Minibinder design against Haemophilus influenzae ribonuclease P protein

The target is the protein component of ribonuclease P from Haemophilus influenzae, the enzyme that trims the 5′ leader from precursor tRNA.

Target sequence: MVKLNFSRELRLLTPIQFKNVFEQPFRASTPEITILARKNNLEHPRLGLTVAKKHLKRAHERNRIKRLVRESFRLSQHRLPAYDFVFVAKNGIGKLDNSAFAQILEKLWQRHIRLAQKS

Starting binder, a helical protein of 91 residues: MSAEVRRLKAEIEAVTEELYRIADSSVYWEEMYNMISMAQEGEERRDIRALRELYREYSEEARETSDPVEKRAYELARRLAELVIELLRAQ

Predicted structure:
């Protein structure tokens, strides 16, 4: 059985880890969401999340978004390339229902998979 | 590359590094990284309209906040948007 845990090793936890991605990212975007990615030197992907209060004023809304992204990443982790990914929420993200949100995330994961194959 | 473009890129880098520095020691780090991401995206897409909207939004946030750290971050973020607009116009 393949493990789908979202353990600490799969997380970007420090400012320097985030900054490293921001310096030279591959970028895939919709109007509501950007996912940045940069190749790492590990054997697995990692995920960092940014959900600024400017886009979602209420804490429970930000927590919902973070849960949805973590779950999508967890379920996708074995097909994602060994890149550090940063999720960035944008204006309009709060209007997405769970189905639309999942479809967008899947599209953006696929874009990064294709970009990594071509690099 | 013209001297104006080189100067603008250097100023953009300096403002971005100041935002990173504030983020490293701030509970507002997610907001500051978002500010940087939005400027990067506006530059990549050459989207002057979006960058002008960011300038207006960050200006409003800078006036509204009573937290001096948050205020400085928004002031830097609006300057970043302005510099990217100038860069796009110079290219």
């Amino acid at each position: 059985m393949v493990k789908l845990n979202f353990s600490r090793e799969l997380r970007l936890l420090t400012p320097i880890q985030f900054k490293n991605v921001f310096e030279q990212p591959f970028r895939a975007s919709t109007p509501e969401i950007t996912i940045l990615a940069r190749k790492n030197n590990l054997e697995h992907p990692r995920l960092g999340l940014t959900v600024a209060k400017k886009h979602l004023k209420r804490a429970h809304e930000r927590n919902r978004i973070k849960r949805l992204v973590r779950e999508s990443f967890r379920l996708s982790q074995h097909r994602l390339p060994a890149y550090d990914f940063v999720f960035v929420a944008k204006n309009g993200i709060g209007k997405l229902d769970n189905s639309a949100f999942a479809q967008i995330l899947e599209k953006l994961w696929q874009r990064h998979i294709r970009l990594a194959q071509k690099s | 590359m013209s001297a104006e473009v080189r100067r603008l890129k250097a100023e953009i880098e300096a403002v971005t590094e100041e935002l990173y520095r504030i983020a490293d020691s701030s509970v507002y780090w997610e907001e500051m990284y978002n500010m940087i991401s939005m400027a990067q995206e506006g530059e990549e897409r050459r989207d002057i309209r979006a960058l002008r909207e960011l300038y207006r939004e960050y200006s409003e946030e800078a006036r509204e906040t009573s937290d001096p750290v948050e205020k400085r971050a928004y002031e830097l973020a609006r300057r970043l948007a302005e510099l990217v607009i100038e860069l796009l116009r110079a290219q």

The site on the target includes helical residues P15, F18, K19, F22, K53, K54, H55 and K66, strand residues R27, T34, T50, V88 and A89, and loop residues V51, A52 and K90. It mixes nonpolar surface with many positive charges. All structures here are computed, and the effect of each edit is inferred from a predicted interface rather than measured. Every edit is made in the binder, and each mutant is compared with the reference, the best design up to that point.

Mutant 1. E44D shortens a glutamate in the binder's second helix that forms a salt bridge with target R27. The edit is predicted to be damaging. The complex is no longer modelled with confidence. Aspartate keeps the charge but is one carbon shorter, so it may fail to reach the arginine.

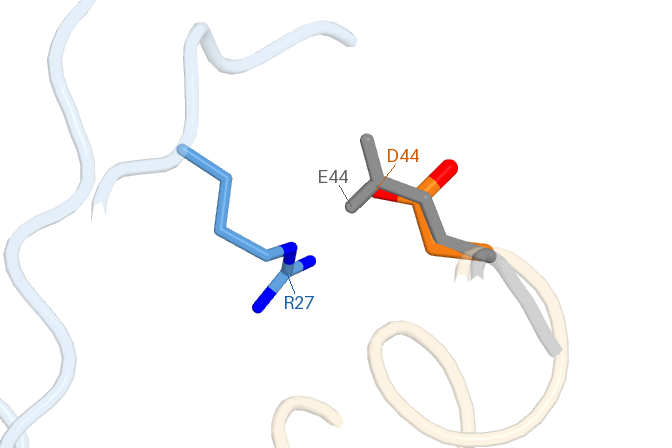
E44D beside target R27, with the old side chain in gray, the new one in orange and target residues in blue. Dashes in these pictures mark polar contacts in a single prediction; some don't hold up in repeat predictions, and the text doesn't count them.

Mutant 2. W29Y replaces a second-helix tryptophan that rests against target F18. The prediction is that this is damaging, and no reliable placement emerges. Tyrosine's smaller, more polar ring probably covers this nonpolar patch less well.

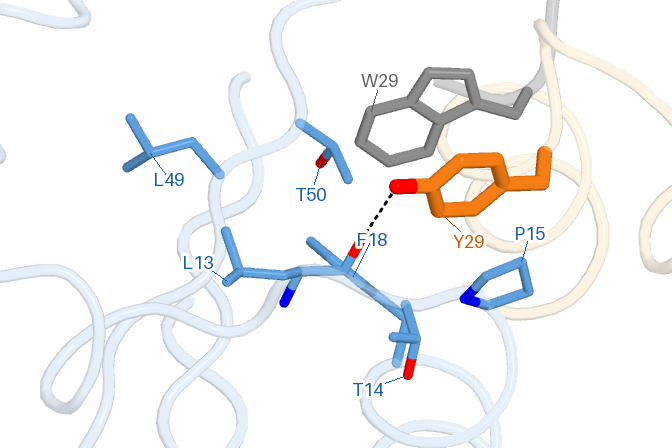
W29Y with target P15, F18, L49 and T50.

Mutant 3. E57M removes a third-helix glutamate that pairs with target K54. This is predicted to be damaging, leaving the binder's position uncertain. Methionine is similarly long but uncharged, which suggests that the attraction to the lysine matters.

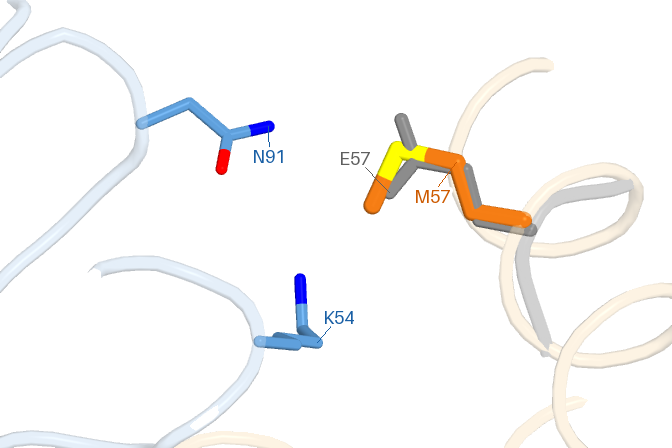
E57M with target K54 and N91.

Mutant 4. Y20F and E31D come together. Binder Y20, in the first helix, touches target K19, while binder E31, in the second, lies against target A52 and K53 and hydrogen bonds to the K53 backbone. The pair is predicted to be advantageous and becomes the reference. F20 now touches target F22 as well as K19, and D31 keeps the A52 contact and the backbone bond. Binder Y33 gains target T50 but loses its bond to the P15 backbone. A less polar ring may suit target F22, though the credit cannot be divided between the edits.

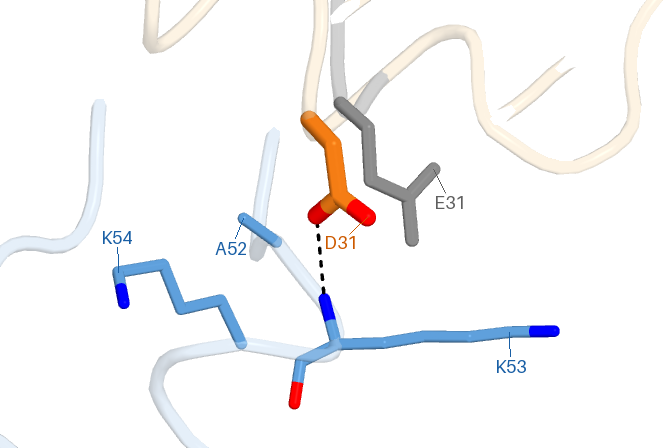
E31D with target A52, K53 and K54.

Mutant 5. Q40Y replaces a second-helix glutamine that hydrogen bonds to target R27 and the backbone of target F22. It is predicted to be severely damaging, with no dependable model of the complex. A bulky ring is unlikely to reproduce the amide's bonding geometry.

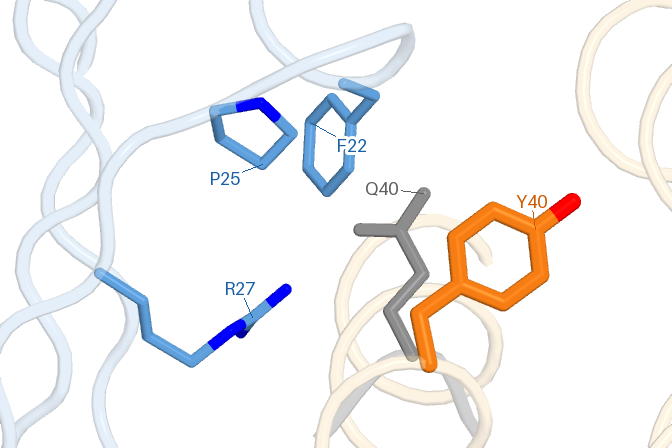
Q40Y laid onto the reference pose, with target F22, P25 and R27.

Mutant 6. F20Y and Y33W enlarge two aromatic residues. Binder F20 contacts target K19 and F22, and binder Y33 sits against target F18, F22 and T50. Together the edits are predicted to be highly damaging. The docking becomes uncertain. Tryptophan may crowd its site, or the restored hydroxyl may be unfavorable, but this mutant cannot separate the two.

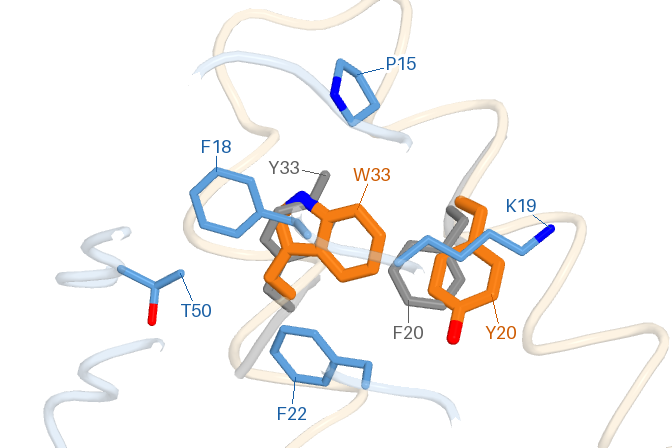
F20Y and Y33W with target P15, F18, K19, F22 and T50.

Mutant 7. N34Y replaces a second-helix asparagine that touches target A52 and hydrogen bonds to the backbone of target A89. The edit is predicted to be strongly advantageous, and this mutant is the new reference. The tyrosine lies against target K54, H55, V88 and K90. Its ring probably fills space that asparagine leaves open, meeting the histidine, the valine and the nonpolar stems of the lysines. That seems to outweigh losing the backbone bond and a salt bridge between binder E61 and target K54.

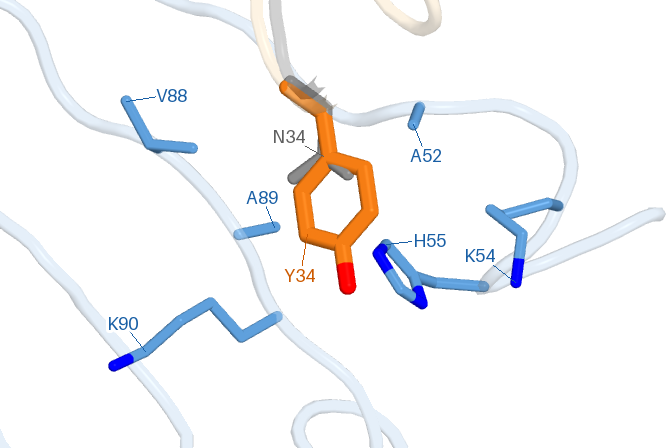
N34Y with target A52, K54, H55, V88, A89 and K90.

Mutant 8. E30F and D31Y exchange neighboring acids for aromatics. Binder E30 touches target T50 and V51, bonds to the V51 backbone and forms a salt bridge with target K66. Binder D31 touches target A52 and bonds to the K53 and K54 backbone. The combination is predicted to be very damaging and cannot be placed reliably. Lost charge, lost hydrogen bonds and added bulk at either position could all contribute.

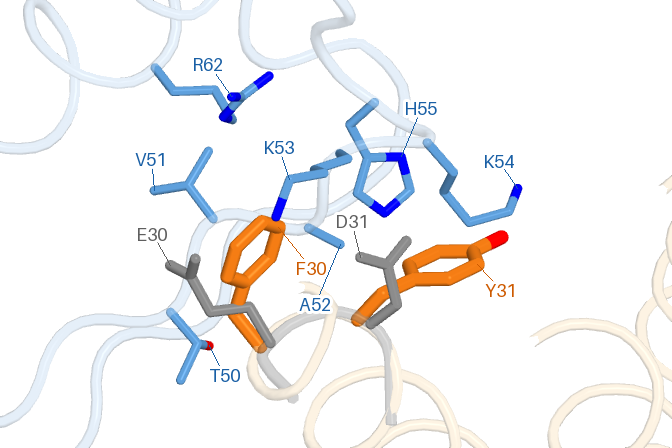
E30F and D31Y laid onto the reference pose, with target T50 through H55 and R62.

Mutant 9. Q40E turns the amide that bonds to target R27 and the F22 backbone into an acid. The predicted effect is severely damaging. E40 forms a salt bridge with target R27 and still touches F22, but the backbone bond disappears, as does a hydrogen bond from binder S37 to target R27. Glutamate cannot donate a hydrogen bond as glutamine does, and the new charge pair apparently does not compensate.

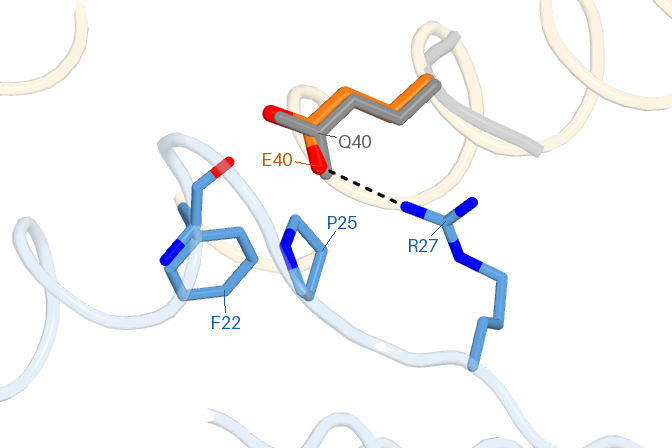
Q40E with target F22, P25 and R27.

Mutant 10. F20Y, now alone, returns a hydroxyl to the ring that meets target K19 and F22. This is predicted to be highly damaging, and the binding geometry is left unresolved. The hydroxyl may be awkward to accommodate beside target F22. The starting design does dock with tyrosine here, so the penalty may depend on the other edits now present.

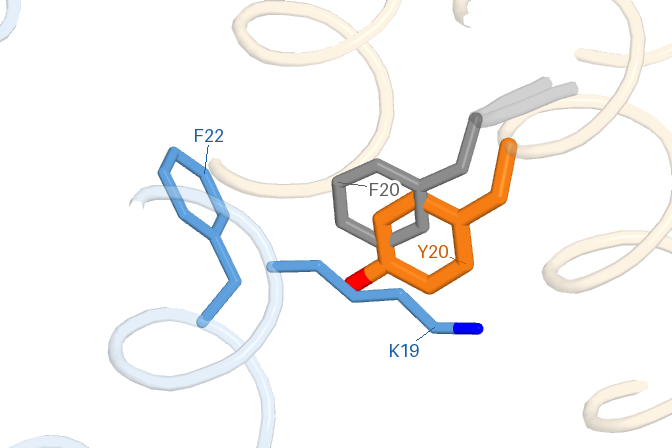
F20Y with target K19 and F22.

Mutant 11. E30L puts a nonpolar side chain in place of the glutamate that engages target T50, V51 and K66. Prediction marks it as very damaging. L30 touches only target T50, and the binder shifts: its D31 loses target A52 and the K53 backbone, while its D24 replaces E17 as the partner of target K19. The glutamate's polar bonds probably help hold the helix in register.

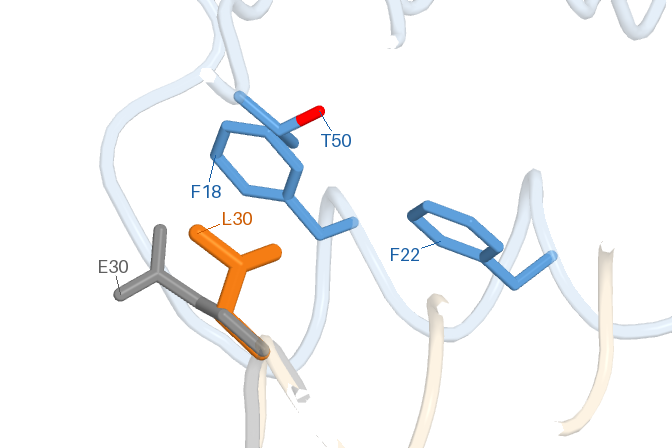
E30L with target F18, F22 and T50, the reference binder laid onto the new pose.

Mutant 12. E41K reverses the charge of a second-helix residue that lies along target R27, hydrogen bonds to target T34 and pairs with target K90. The reversal is predicted to be severely damaging. No trustworthy arrangement is found, plausibly because a lysine here would be repelled by both basic neighbors.

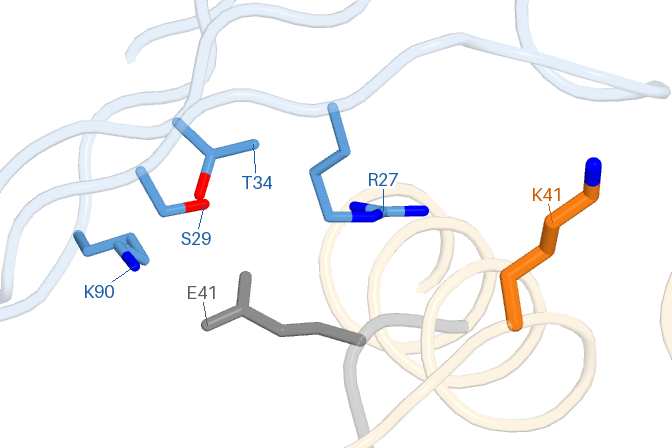
E41K laid onto the reference pose, with target R27, S29, T34 and K90.

Mutant 13. F20V swaps the ring against target K19 and F22 for a small branched side chain. This is predicted to be heavily damaging, with the binder's placement in doubt. Valine is probably too short to span those residues and is less suited to a helix. Taken with F20Y, it suggests that the position needs both reach and a nonpolar tip.

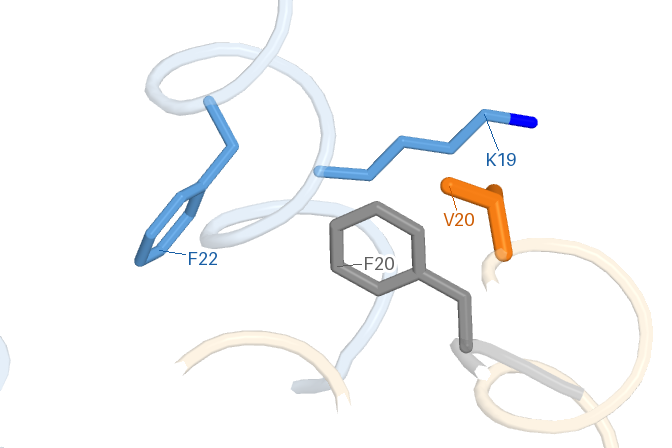
F20V with target K19 and F22.

Mutant 14. Y34I replaces the tyrosine that meets target K54, H55, V88 and K90. A very damaging effect is predicted, and the model cannot settle the complex with confidence. Isoleucine is hydrophobic but, like the original asparagine, lacks the length and flat face that seem to suit this spot.

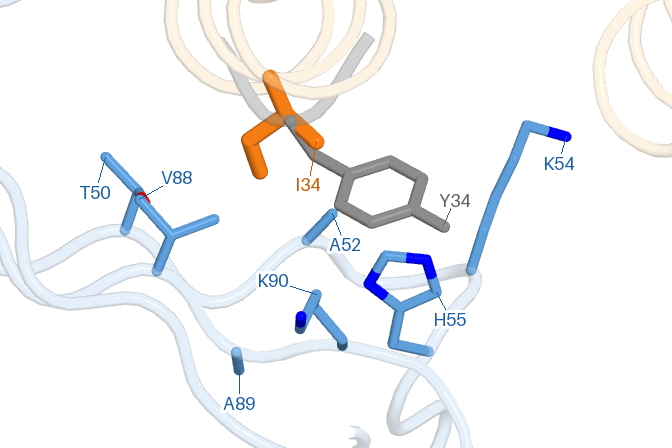
Y34I with target A52, K54, H55, V88, A89 and K90.

Mutant 15. W29L and S37M alter two second-helix residues. Binder W29 contacts target F18, and binder S37 hydrogen bonds to target R27 and touches target V88. The pair is predicted to be highly damaging and yields no credible docking. Leucine may cover too little of F18, and methionine lacks serine's hydroxyl and needs more room. Neither edit can be blamed individually.

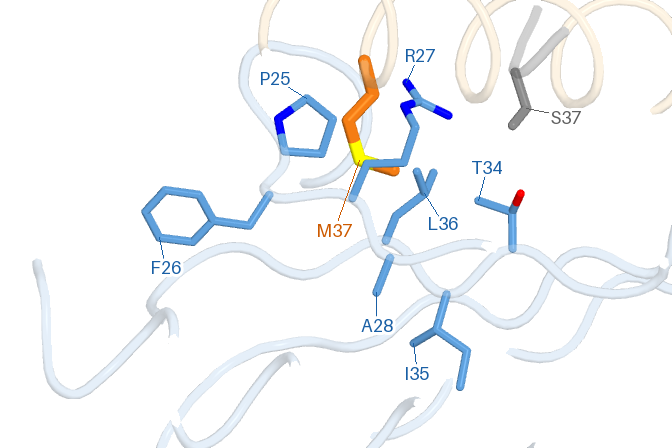
S37M laid onto the reference pose, with target P25, R27, T34 and L36.

Mutant 16. E17K reverses a first-helix charge that pairs with target K19. It is predicted to be severely damaging. K17 makes no lasting contact with the target, and binder D31 loses its bond to the target K54 backbone. Trading attraction for repulsion is the likely cause, despite a regained salt bridge between binder E61 and target K54.

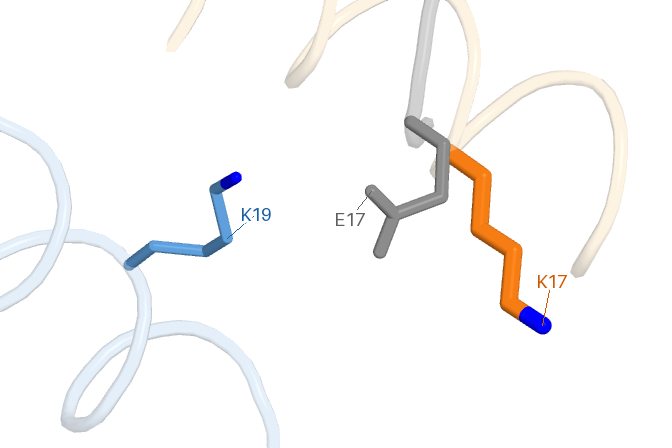
E17K with target K19.

Mutant 17. E30H places histidine where glutamate contacts target T50, V51 and K66. The edit is predicted to be very damaging. H30 keeps target T50 and V51, including the backbone bond, and adds A52. However, the K66 salt bridge is gone, and binder D31 loses target A52 and the K53 backbone. Leucine causes these same losses, which points to a need for the carboxylate.

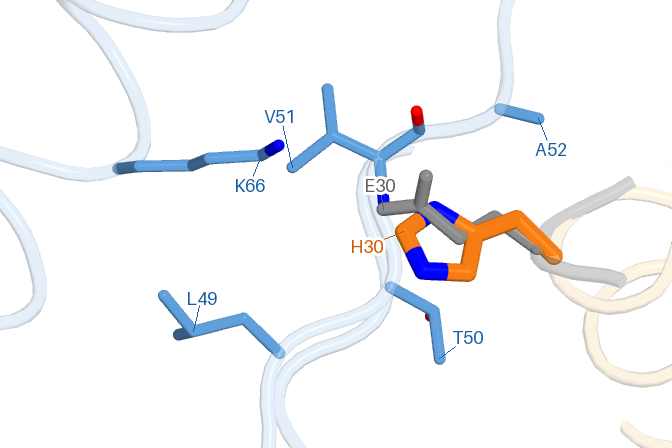
E30H with target T50, V51, A52 and K66.

Mutant 18. E70L changes a glutamate in the binder's fourth helix that has no persistent contact with the target. It is predicted to be strongly advantageous and is carried into the reference. L70 also stays clear of the target, although binder Y28 now meets target K53 and binder W29 reaches target T50. The contacts do not explain why, and any effect is presumably indirect, through the binder's own fold.

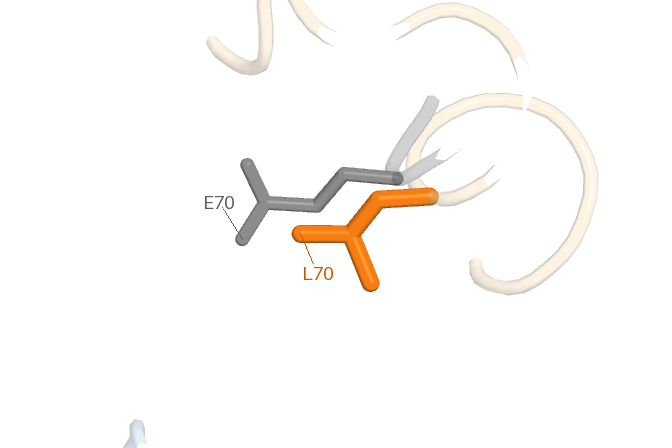
E70L, with no target residue close enough to be drawn.

Mutant 19. M1P replaces the binder's first residue, which makes no regular contact with the target. The edit is predicted to be tolerated, with essentially no change, and the reference keeps its methionine. Proline makes no lasting contact either, as fits a loose terminus.

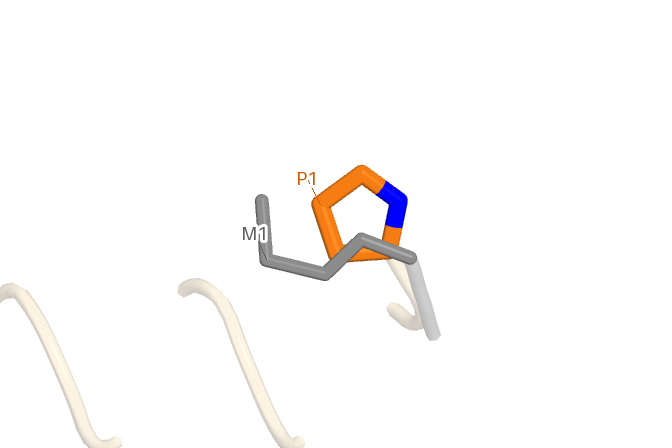
M1P, with no target residue near enough to be shown.

The best design overall is mutant 18, which carries Y20F, E31D, N34Y and E70L. Its interface is modelled with confidence and is predicted to be far better than that of the starting binder.

Final sequence: MSAEVRRLKAEIEAVTEELFRIADSSVYWEDMYYMISMAQEGEERRDIRALRELYREYSEEARETSDPVLKRAYELARRLAELVIELLRAQ

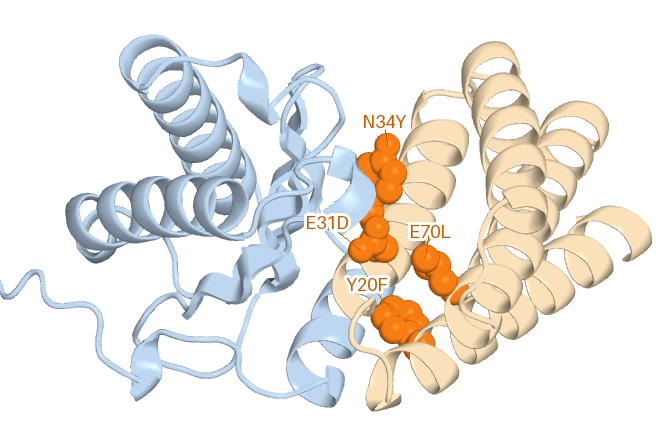
The final complex, with the target in pale blue, the binder in pale orange and side chains that differ from the start as orange spheres.

The predictions favor a binder that lays one helix across the site, with aromatic rings on the nonpolar patches and acids facing the basic residues. The preferred rings are binder F20 against target K19 and F22, binder W29 against target F18 and T50, and binder Y34 against target H55 and K90. Binder Y33 also covers target F18, F22 and T50, but is never varied alone.

Glutamate is favored at binder positions 17, 30, 41, 44 and 57, facing target K19, K66, K90, R27 and K54 respectively. Binder position 40 favors a neutral amide that can bond to both target R27 and the F22 backbone. Binder D31 and S37 supply further hydrogen bonds, though their individual contributions are untested. Leucine is favored at binder position 70, away from the site, for reasons that remain unclear.

The predictions argue against reversing or neutralizing the interface glutamates at those five positions, shortening E44, shrinking the aromatic side chains, or restoring the hydroxyl at position 20. They also argue against adding an acid at the cost of a backbone hydrogen bond, even on so basic a surface.